# Reshaping a helical minibinder against a universal stress protein

A methionine on a β-strand, flanked by aliphatic neighbours and an arginine-rich helix, marks the binding site on this universal stress protein from Actinomycetota.

Target: MSSSPSGNTVIAAVDFSDHGEQIVREALLLARAAGSSLHLVHVAAGEPVLAGYDKEDISSFTRSARAGELTDEHRKVRELAETLTDTTGVDVHPLVIMGPASETLLTAIEELNASHIVLGTHGHGGMHHLMFGSVAQELVRRSNVPVLLVPVVKR

Starting 90-residue minibinder: MKKLKFLFQRLLNNLFEKFDDFFEKFFSKLDKIFNDISLMEQFVDELFKEIMDDDDDDDDDEKKKKRKKKLKKIASKAKKEFKKYKKEQQ

Folding the sequences together gives this model.
């Protein structure tokens, strides 16, 4: 018996880039093989370095801007989870969280009792600073569960 | 503190469909809530009350019943974790 995964969910770390489908597809395969649920976790930018925002607007952006956008992002992830549940039979749960990407994903692994986490090698183009590049490195070094890195190709 | 912020946001995610207008207003205040633990405790207590008041007899839908049970579990865990955090800060 393996001692590695004791969880009953797979986490897919997704964004709204063109390549998020590849991450989700791999995570579904893994969840189906493990007989587990799947959490679609989108970490919304909560700090200026990760968000690419001007310094003056950090608090303003978090407070004011994007309640509507965050609501829209929740809707998109929820609708995707419902569609995947209906079409695949895997129990897929949406989750949109504001916070630092690496720390939030590591916390999610623990709190959701995940067996695996799936993420891309790069984020979408908005942040550009090293979005999932540095997140992927940190998850590989610090995760207590298997990490599946999906090479995503920008188009 | 990271666990508290995560559990709080997990609770909000599970309330989204039921409290659309409330949820949108809540998101506009998240940065203030995350920087003030007393305010965060207040919102957890208010959300817990809303969940308990709304769990009476009008839910025949299996999906909604399962979702409410999940909401209660998450809210209880958040309240427990909040109490632990306050003890550790003393």
């Amino acid at each position: 018996m393996s001692s590695s995964p004791s969880g009953n969910t797979v986490i897919a770390a997704v964004d709204f880039s063109d390549h998020g489908e590849q991450i989700v597809r791999e995570a579904l395969l893994l969840a189906r093989a493990a007989g587990s649920s799947l959490h679609l976790v989108h970490v919304a930018a909560g700090e200026p370095v990760l968000a690419g925002y001007d310094k003056e607007d950090i608090s303003s952006f978090t407070r004011s801007a994007r309640a509507g956008e965050l609501t829209d992002e929740h809707r998109k992830v929820r609708e995707l989870a419902e569609t995947l549940t209906d079409t695949t039979g895997v129990d897929v749960h949406p989750l949109v969280i504001m916070g630092p990407a690496s720390e939030t994903l590591l916390t999610a692994i623990e709190e959701l009792n995940a067996s695996h986490i799936v993420l891309g090698t790069h984020g979408h183009g908005g942040m550009h600073h090293l979005m999932f590049g540095s997140v992927a490195q940190e998850l590989v070094r610090r995760s207590n569960v298997p990490v599946l890195l999906v090479p995503v190709v920008k188009r | 503190m990271k666990k508290l912020k995560f559990l709080f946001q997990r609770l909000l995610n599970n309330l989204f469909e039921k409290f659309d207008d409330f949820f949108e207003k809540f998101f506009s205040k998240l940065d203030k809530i995350f920087n003030d633990i007393s305010l965060m405790e207040q919102f957890v207590d208010e959300l817990f009350k809303e969940i308990m008041d709304d769990d009476d007899d009008d839910d025949d839908d299996e999906k909604k019943k399962k979702r409410k049970k999940k909401l209660k579990k998450i809210a209880s865990k958040a309240k427990k974790e909040f109490k632990k955090y306050k003890k550790e800060q003393q």

All structures and effects came from computation, not experiment. Each round mutated the parent, the best design so far. Mutated residues are the binder's, and the partners they touch are the target's.

## Round 1: Lys2Ile/Glu17Val/Glu24Ala

In the first helix, Lys2 formed a salt bridge with Glu103. Loop residue Glu17 touched Arg78 but lay near the like-charged Glu82, and Glu24, in the second helix, rested on Ala67.

The trio was predicted to be advantageous and became the parent. Ile2 still packed against Glu103, while Val17 and Ala24 made only light contact. Relief of repulsion from Glu82 may have helped.

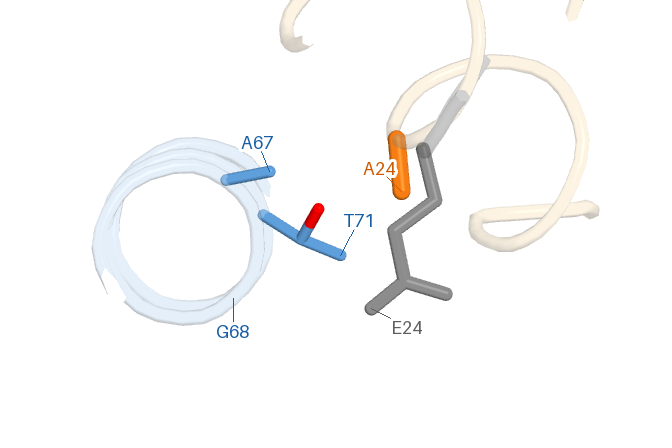
Glu24Ala beside target Ala67 and Thr71, with the old side chain gray, the new one orange and target residues blue. Throughout, dashed lines are the polar contacts of just the one model drawn; some don't hold up in repeat predictions, and the text doesn't count them.

## Round 2: Lys18Asp/Asp20Leu/Phe27Gln/Ser28Val

Lys18 grazed Arg78, with which Asp20 formed a salt bridge. Phe27 lay on Leu70 and Met98, and Ser28 brushed Arg63 and Ala67.

These mutations were carried forward, having been predicted to be advantageous. Asp18 made no steady contact, Leu20 packed on His74 and Arg78, and Val28 on Arg63, Arg66 and Ala67. Gln27 kept the ring's partners and added hydrogen bonds to His74 and the Val96 backbone, plausibly tying itself to both helix and strand.

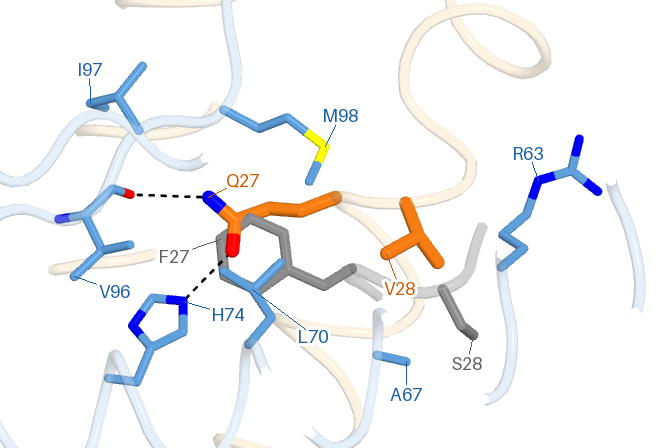
Phe27Gln and Ser28Val with target Arg63, Leu70, His74, Val96 and Met98.

## Round 3: Asp21Glu/Met40Gln

Asp21 hydrogen-bonded to Thr71, whereas Met40, in the third helix, had no stable partner.

The pair was predicted to be severely damaging and was dropped. The binder shifted, and neither new residue held the target. Losing a hydrophobic methionine might have disturbed the binder's own fold.

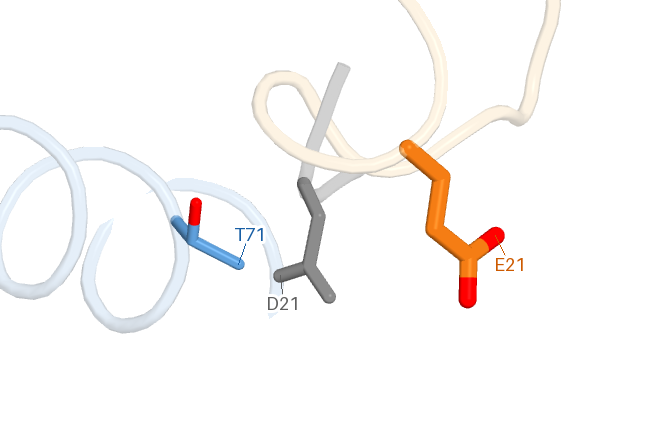
Asp21Glu next to target Thr71.

## Round 4: Lys29Tyr/Asp36Ser/Met40Gln

Lys29 only skimmed Arg63; Asp36 and Met40 made no lasting contact.

This combination was predicted to be highly damaging and was discarded. No reliable binding arrangement emerged. Met40Gln was shared with the previous round, making it a suspect, though it was never tested alone.

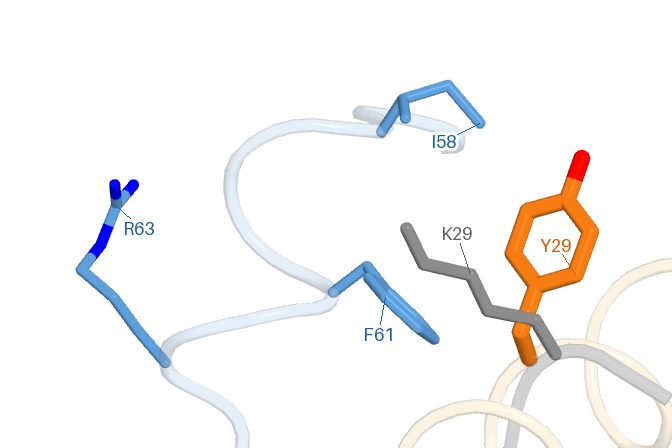
Lys29Tyr near target Ile58, Phe61 and Arg63.

## Round 5: Phe6Tyr/Gln9Phe

Phe6 nestled among Leu95, Ile97, Thr104, Thr107, Ala108 and Glu111. Gln9 lay against Ile97 and Met98, hydrogen-bonding to the latter's backbone.

The prediction was strongly damaging, so the parent stayed. The variant could not be placed with confidence. A hydroxyl may suit this largely nonpolar pocket poorly, and phenylalanine cannot replace glutamine's hydrogen bond.

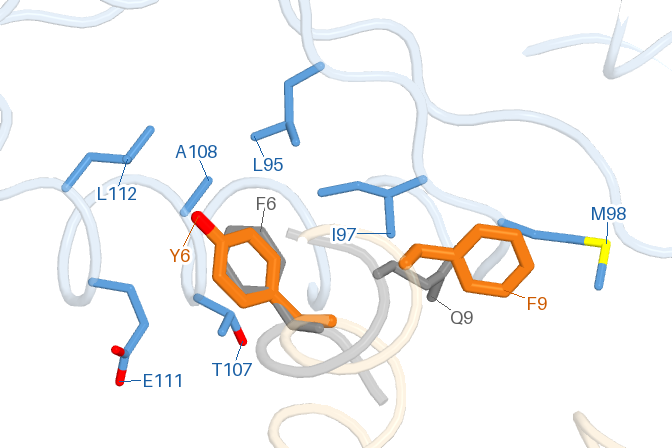
Phe6Tyr and Gln9Phe among target Leu95, Ile97, Met98 and Ala108.

## Round 6: Arg10Tyr/Lys29Tyr

Arg10 packed on Leu95 and Leu112 and hydrogen-bonded to the Glu111 backbone. Lys29 still only skimmed Arg63.

Together, the tyrosines were predicted to be advantageous and were kept. Tyr10 retained both leucines without the hydrogen bond, and Tyr29 settled against Arg63. Uncharged rings may suit both spots, and Lys29Tyr alone now seemed an unlikely cause of round 4's result.

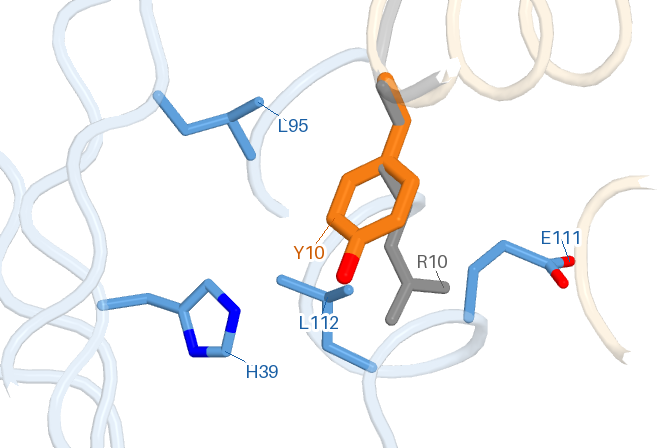
Arg10Tyr with target His39, Leu95, Glu111 and Leu112.

## Round 7: Asn13Ile/Ala24Trp/Arg67Asp

Asn13 hydrogen-bonded to Arg78 and the Pro94 backbone. Ala24 sat against Ala67, Leu70 and Thr71, and Arg67, in the fourth helix, paired with Asp91.

Predicted to be very damaging, the set was rejected. Trp24 additionally reached Met98, but Ile13 merely packed on His74 and Asp67 lost the salt bridge. Added bulk apparently could not replace the polar contacts, and may have crowded the helix.

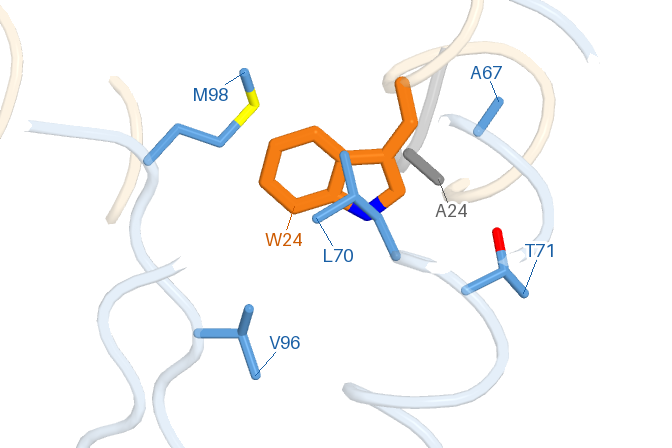
Ala24Trp against target Ala67, Leu70, Thr71 and Met98.

## Round 8: Leu7Ser/Asp21Glu/Leu30Glu/Lys32Phe

Leu7 packed on Glu111, Asp21 bonded to Thr71, Leu30 grazed Met98, and Lys32 lay against the like-charged Arg63.

The four were predicted to be heavily damaging and were set aside. Ser7 nearly lost Glu111, while Glu21, Glu30 and Phe32 stayed near the same partners. These modest changes explain little; replacing two leucines with polar residues may have weakened the binder's helical packing.

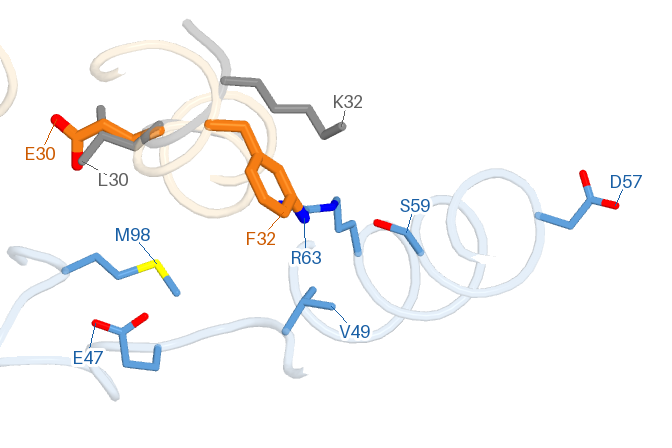
Lys32Phe and Leu30Glu near target Arg63 and Met98.

## Round 9: Lys5Pro/Gln27Thr/Tyr29Asn/Lys32Asp

Lys5 had no steady partner, Gln27 bonded to His74 and Val96, and Tyr29 and Lys32 touched Arg63.

The parent was retained, as this variant was predicted to be markedly damaging. The binder moved, leaving all four new residues without stable contacts. Threonine was probably too short to replace Gln27, and proline may have disrupted the first helix.

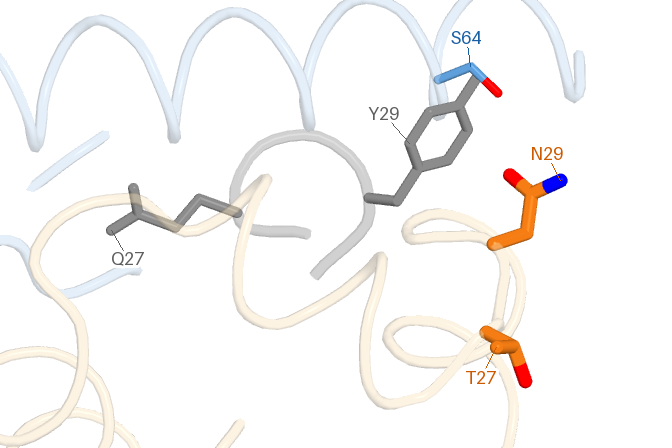
Gln27Thr and Tyr29Asn near target Ser64, with the old binder laid onto the new pose.

## Round 10: Asp21Glu/Ala78Leu

Asp21 still hydrogen-bonded to Thr71, and the binder's Ala78 made no steady contact.

This pairing was predicted to be advantageous and became the parent. Glu21 packed on Thr71 and reached Arg75 for a salt bridge, while Leu78 stayed off the target. The earlier setbacks involving Asp21Glu therefore probably owed more to its companions.

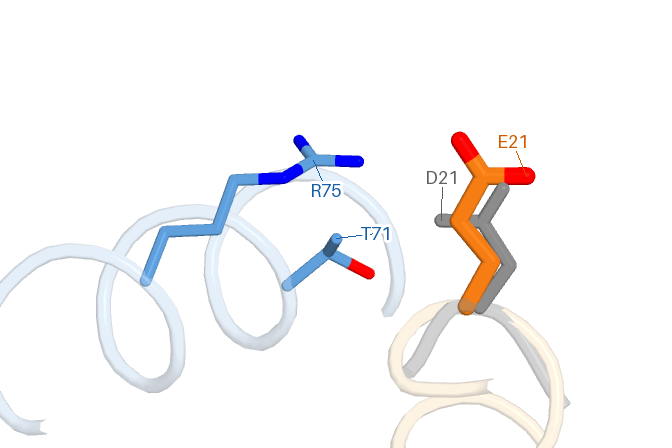
Asp21Glu with target Thr71 and Arg75.

## Round 11: Phe23Val/Phe43Leu/Glu50Lys

Phe23 packed on His74; Phe43 and Glu50, in the third helix, had no stable partners.

All three were adopted after being predicted to be advantageous. Val23 only brushed His74, and the other two stayed out of contact. The binder's Asn13 switched its hydrogen bond from the Pro94 backbone to that of Val96, but the contacts offer no clear explanation.

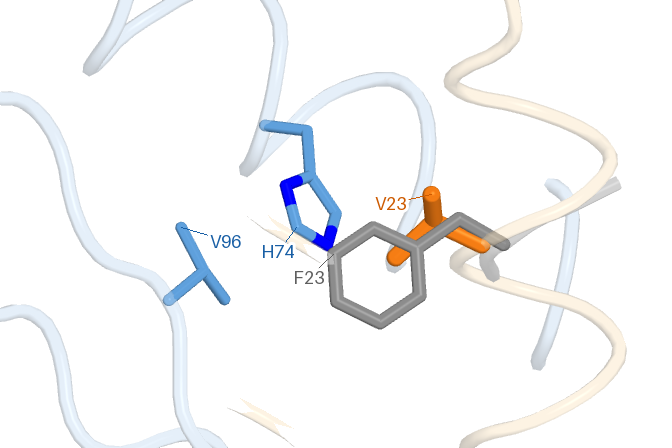
Phe23Val beside target His74 and Val96.

## Round 12: Arg67Lys/Lys77Arg

Arg67 engaged Asp91 and His93, and Lys77 formed a salt bridge with Glu111.

The swaps were predicted to be tolerated, without gain, so the parent stood. Arg77 preserved its bridge, whereas Lys67 lost its contacts, suggesting that they were dispensable.

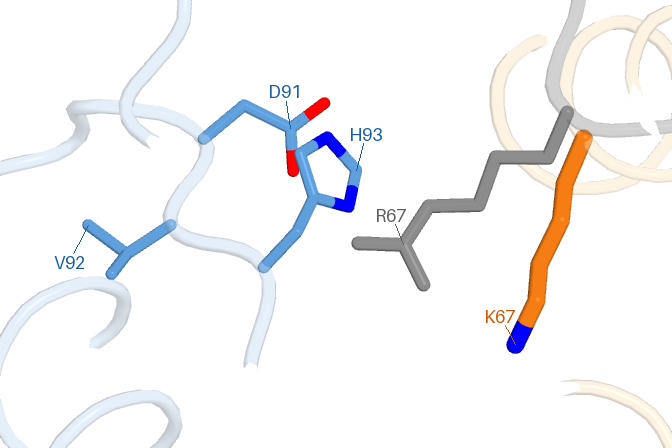
Arg67Lys near target Asp91 and His93.

## Round 13: Tyr10Gln/Leu20Asp

Tyr10 covered Leu95 and Leu112, and Leu20 lay on His74 and Arg75.

The predicted effect was neutral, and the parent remained. Gln10 kept only Leu95, while Asp20 touched His74 and formed a salt bridge with Arg78. That bridge may have offset the lost packing.

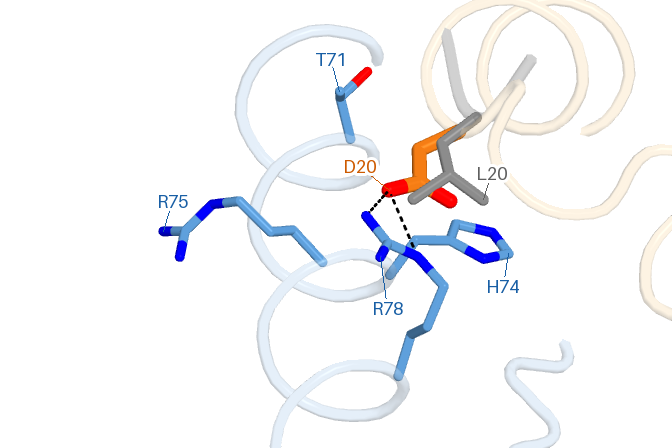
Leu20Asp among target His74, Arg75 and Arg78.

## Round 14: Ile2Arg/Gln27Ile/Lys32Trp

Ile2 packed on Pro100 and Glu103, Gln27 held its two hydrogen bonds, and Lys32 sat near Arg63.

These mutations were predicted to be severely damaging and went no further. Arg2 lost Pro100, and Trp32 found no partner. Ile27 packed on Leu70 and Met98 but could not hydrogen-bond, a likely part of the cost.

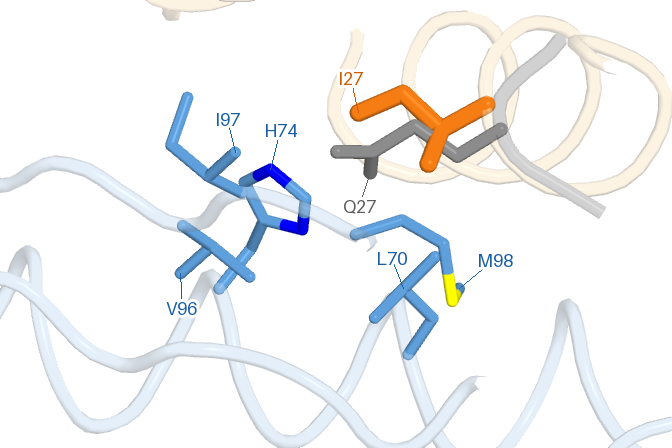
Gln27Ile with target Leu70, His74, Val96 and Met98.

## Round 15: Met1Pro/Val17Pro/Phe22Lys/Lys32Asp

Met1 and Phe22 had no steady contacts. Val17 touched Arg78 and bonded to it through its backbone, and Lys32 still faced Arg63.

Predicted to be advantageous, this set became the parent. Pro1 and Lys22 stayed off the target, and Pro17 only grazed Arg78. Asp32 took over a salt bridge to Arg63 from the binder's Asp31. Replacing repulsion with attraction plausibly helped, although it had not rescued round 9.

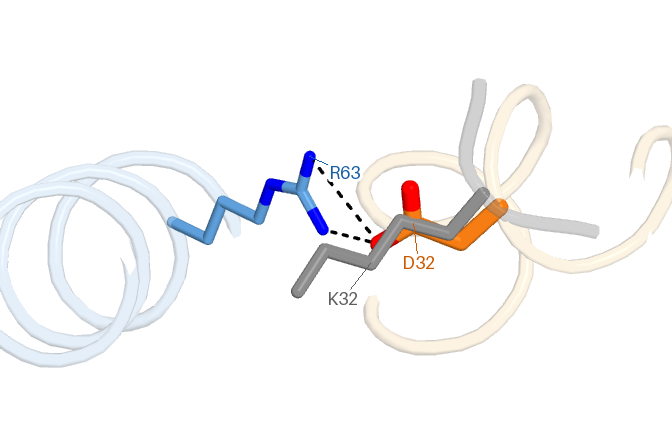
Lys32Asp facing target Arg63.

## Round 16: Asn13Lys/Glu21Thr/Gln27Arg/Tyr29Gln

Asn13 and Gln27 both hydrogen-bonded to the Val96 backbone, Glu21 packed on Thr71, and Tyr29 on Arg63.

The result was predicted to be strongly damaging, leaving the parent in place. No dependable complex was obtained. Two long cations probably fitted poorly where neutral amides had met the strand, close to the arginine-rich helix.

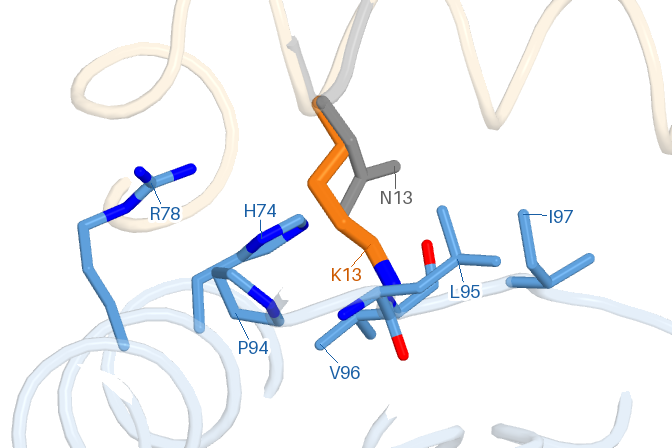
Asn13Lys near target His74, Arg78 and Val96, with the variant laid onto the earlier design's pose.

## Round 17: Leu20Asp/Gln27Leu/Val28Ser

Leu20 rested on His74 and Arg75, Gln27 linked His74 with Val96, and Val28 packed on Arg66 and Ala67.

The trio was predicted to be damaging and was not kept. All three new residues made only glancing contacts. Since Leu20Asp had been tolerated in round 13, the losses at positions 27 and 28 were the likelier causes.

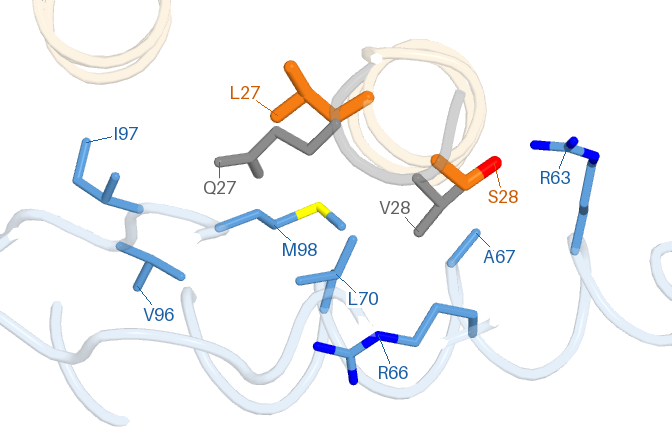
Val28Ser and Gln27Leu near target Arg63, Ala67, Val96 and Met98.

## Round 18: Leu7His/Tyr10Gln/Lys25Leu/Lys70Tyr

Leu7 packed on Glu111, Tyr10 covered both leucines, and Lys25 brushed Ala67. Lys70 touched Leu112 and hydrogen-bonded to the Glu111 backbone.

This variant was also passed over, being predicted to be damaging. His7 gained a hydrogen bond to Glu111 and Leu25 changed little, but Gln10 lost Leu112 and Tyr70 only grazed it, without the backbone bond. Uncovering Leu112 from two sides may explain the decline.

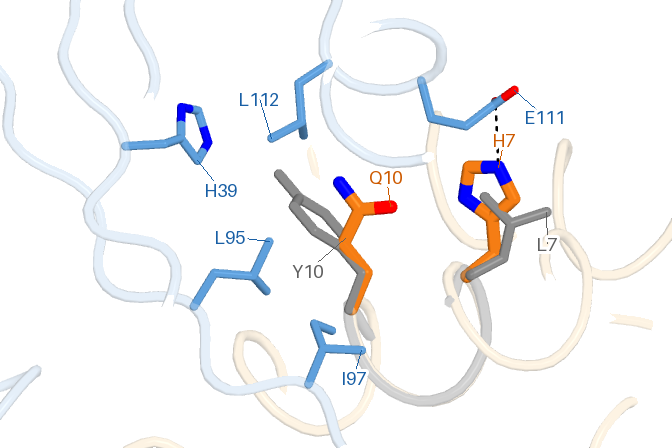
Tyr10Gln and Leu7His with target Leu95, Glu111 and Leu112.

## The final design

The best design came from round 15 and included the mutations of rounds 1, 2, 6, 10 and 11. It was predicted to be far better than the start, with a confidently modelled interface.

Final sequence: PIKLKFLFQYLLNNLFPDFLEKVAKFQVYLDDIFNDISLMEQLVDELFKKIMDDDDDDDDDEKKKKRKKKLKKIASKLKKEFKKYKKEQQ

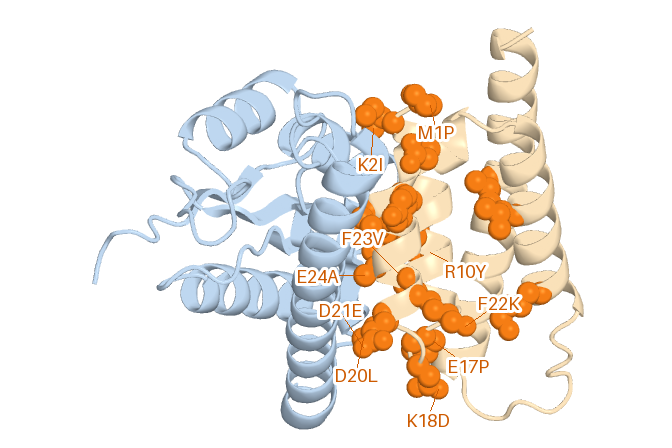
The final complex, with the target pale blue, the binder pale orange and side chains that differ from the start as orange spheres.

## What this target wants

The predictions favored neutral amides at binder positions 9, 13 and 27, hydrogen-bonding to the target's strand backbone at Met98 and Val96. Gln27 also held His74, and every set that replaced it fared worse.

They also favored nonpolar packing: Phe6 in the pocket around Leu95, Ile97 and Ala108, Tyr10 over Leu95 and Leu112, and compact Ala24 and Val28 against the target's helix. Position 20 accepted leucine or aspartate. At the rim, the preferred design placed Tyr29 and Asp32 by Arg63, and Lys3, Lys70 and Lys77 by Glu111.

The predictions argued against exchanging the amides for hydrophobic or cationic residues, putting proline inside the first helix, or making Leu7, Leu30 and Met40 polar. Because mutations always came in groups, each single-position preference remains an inference.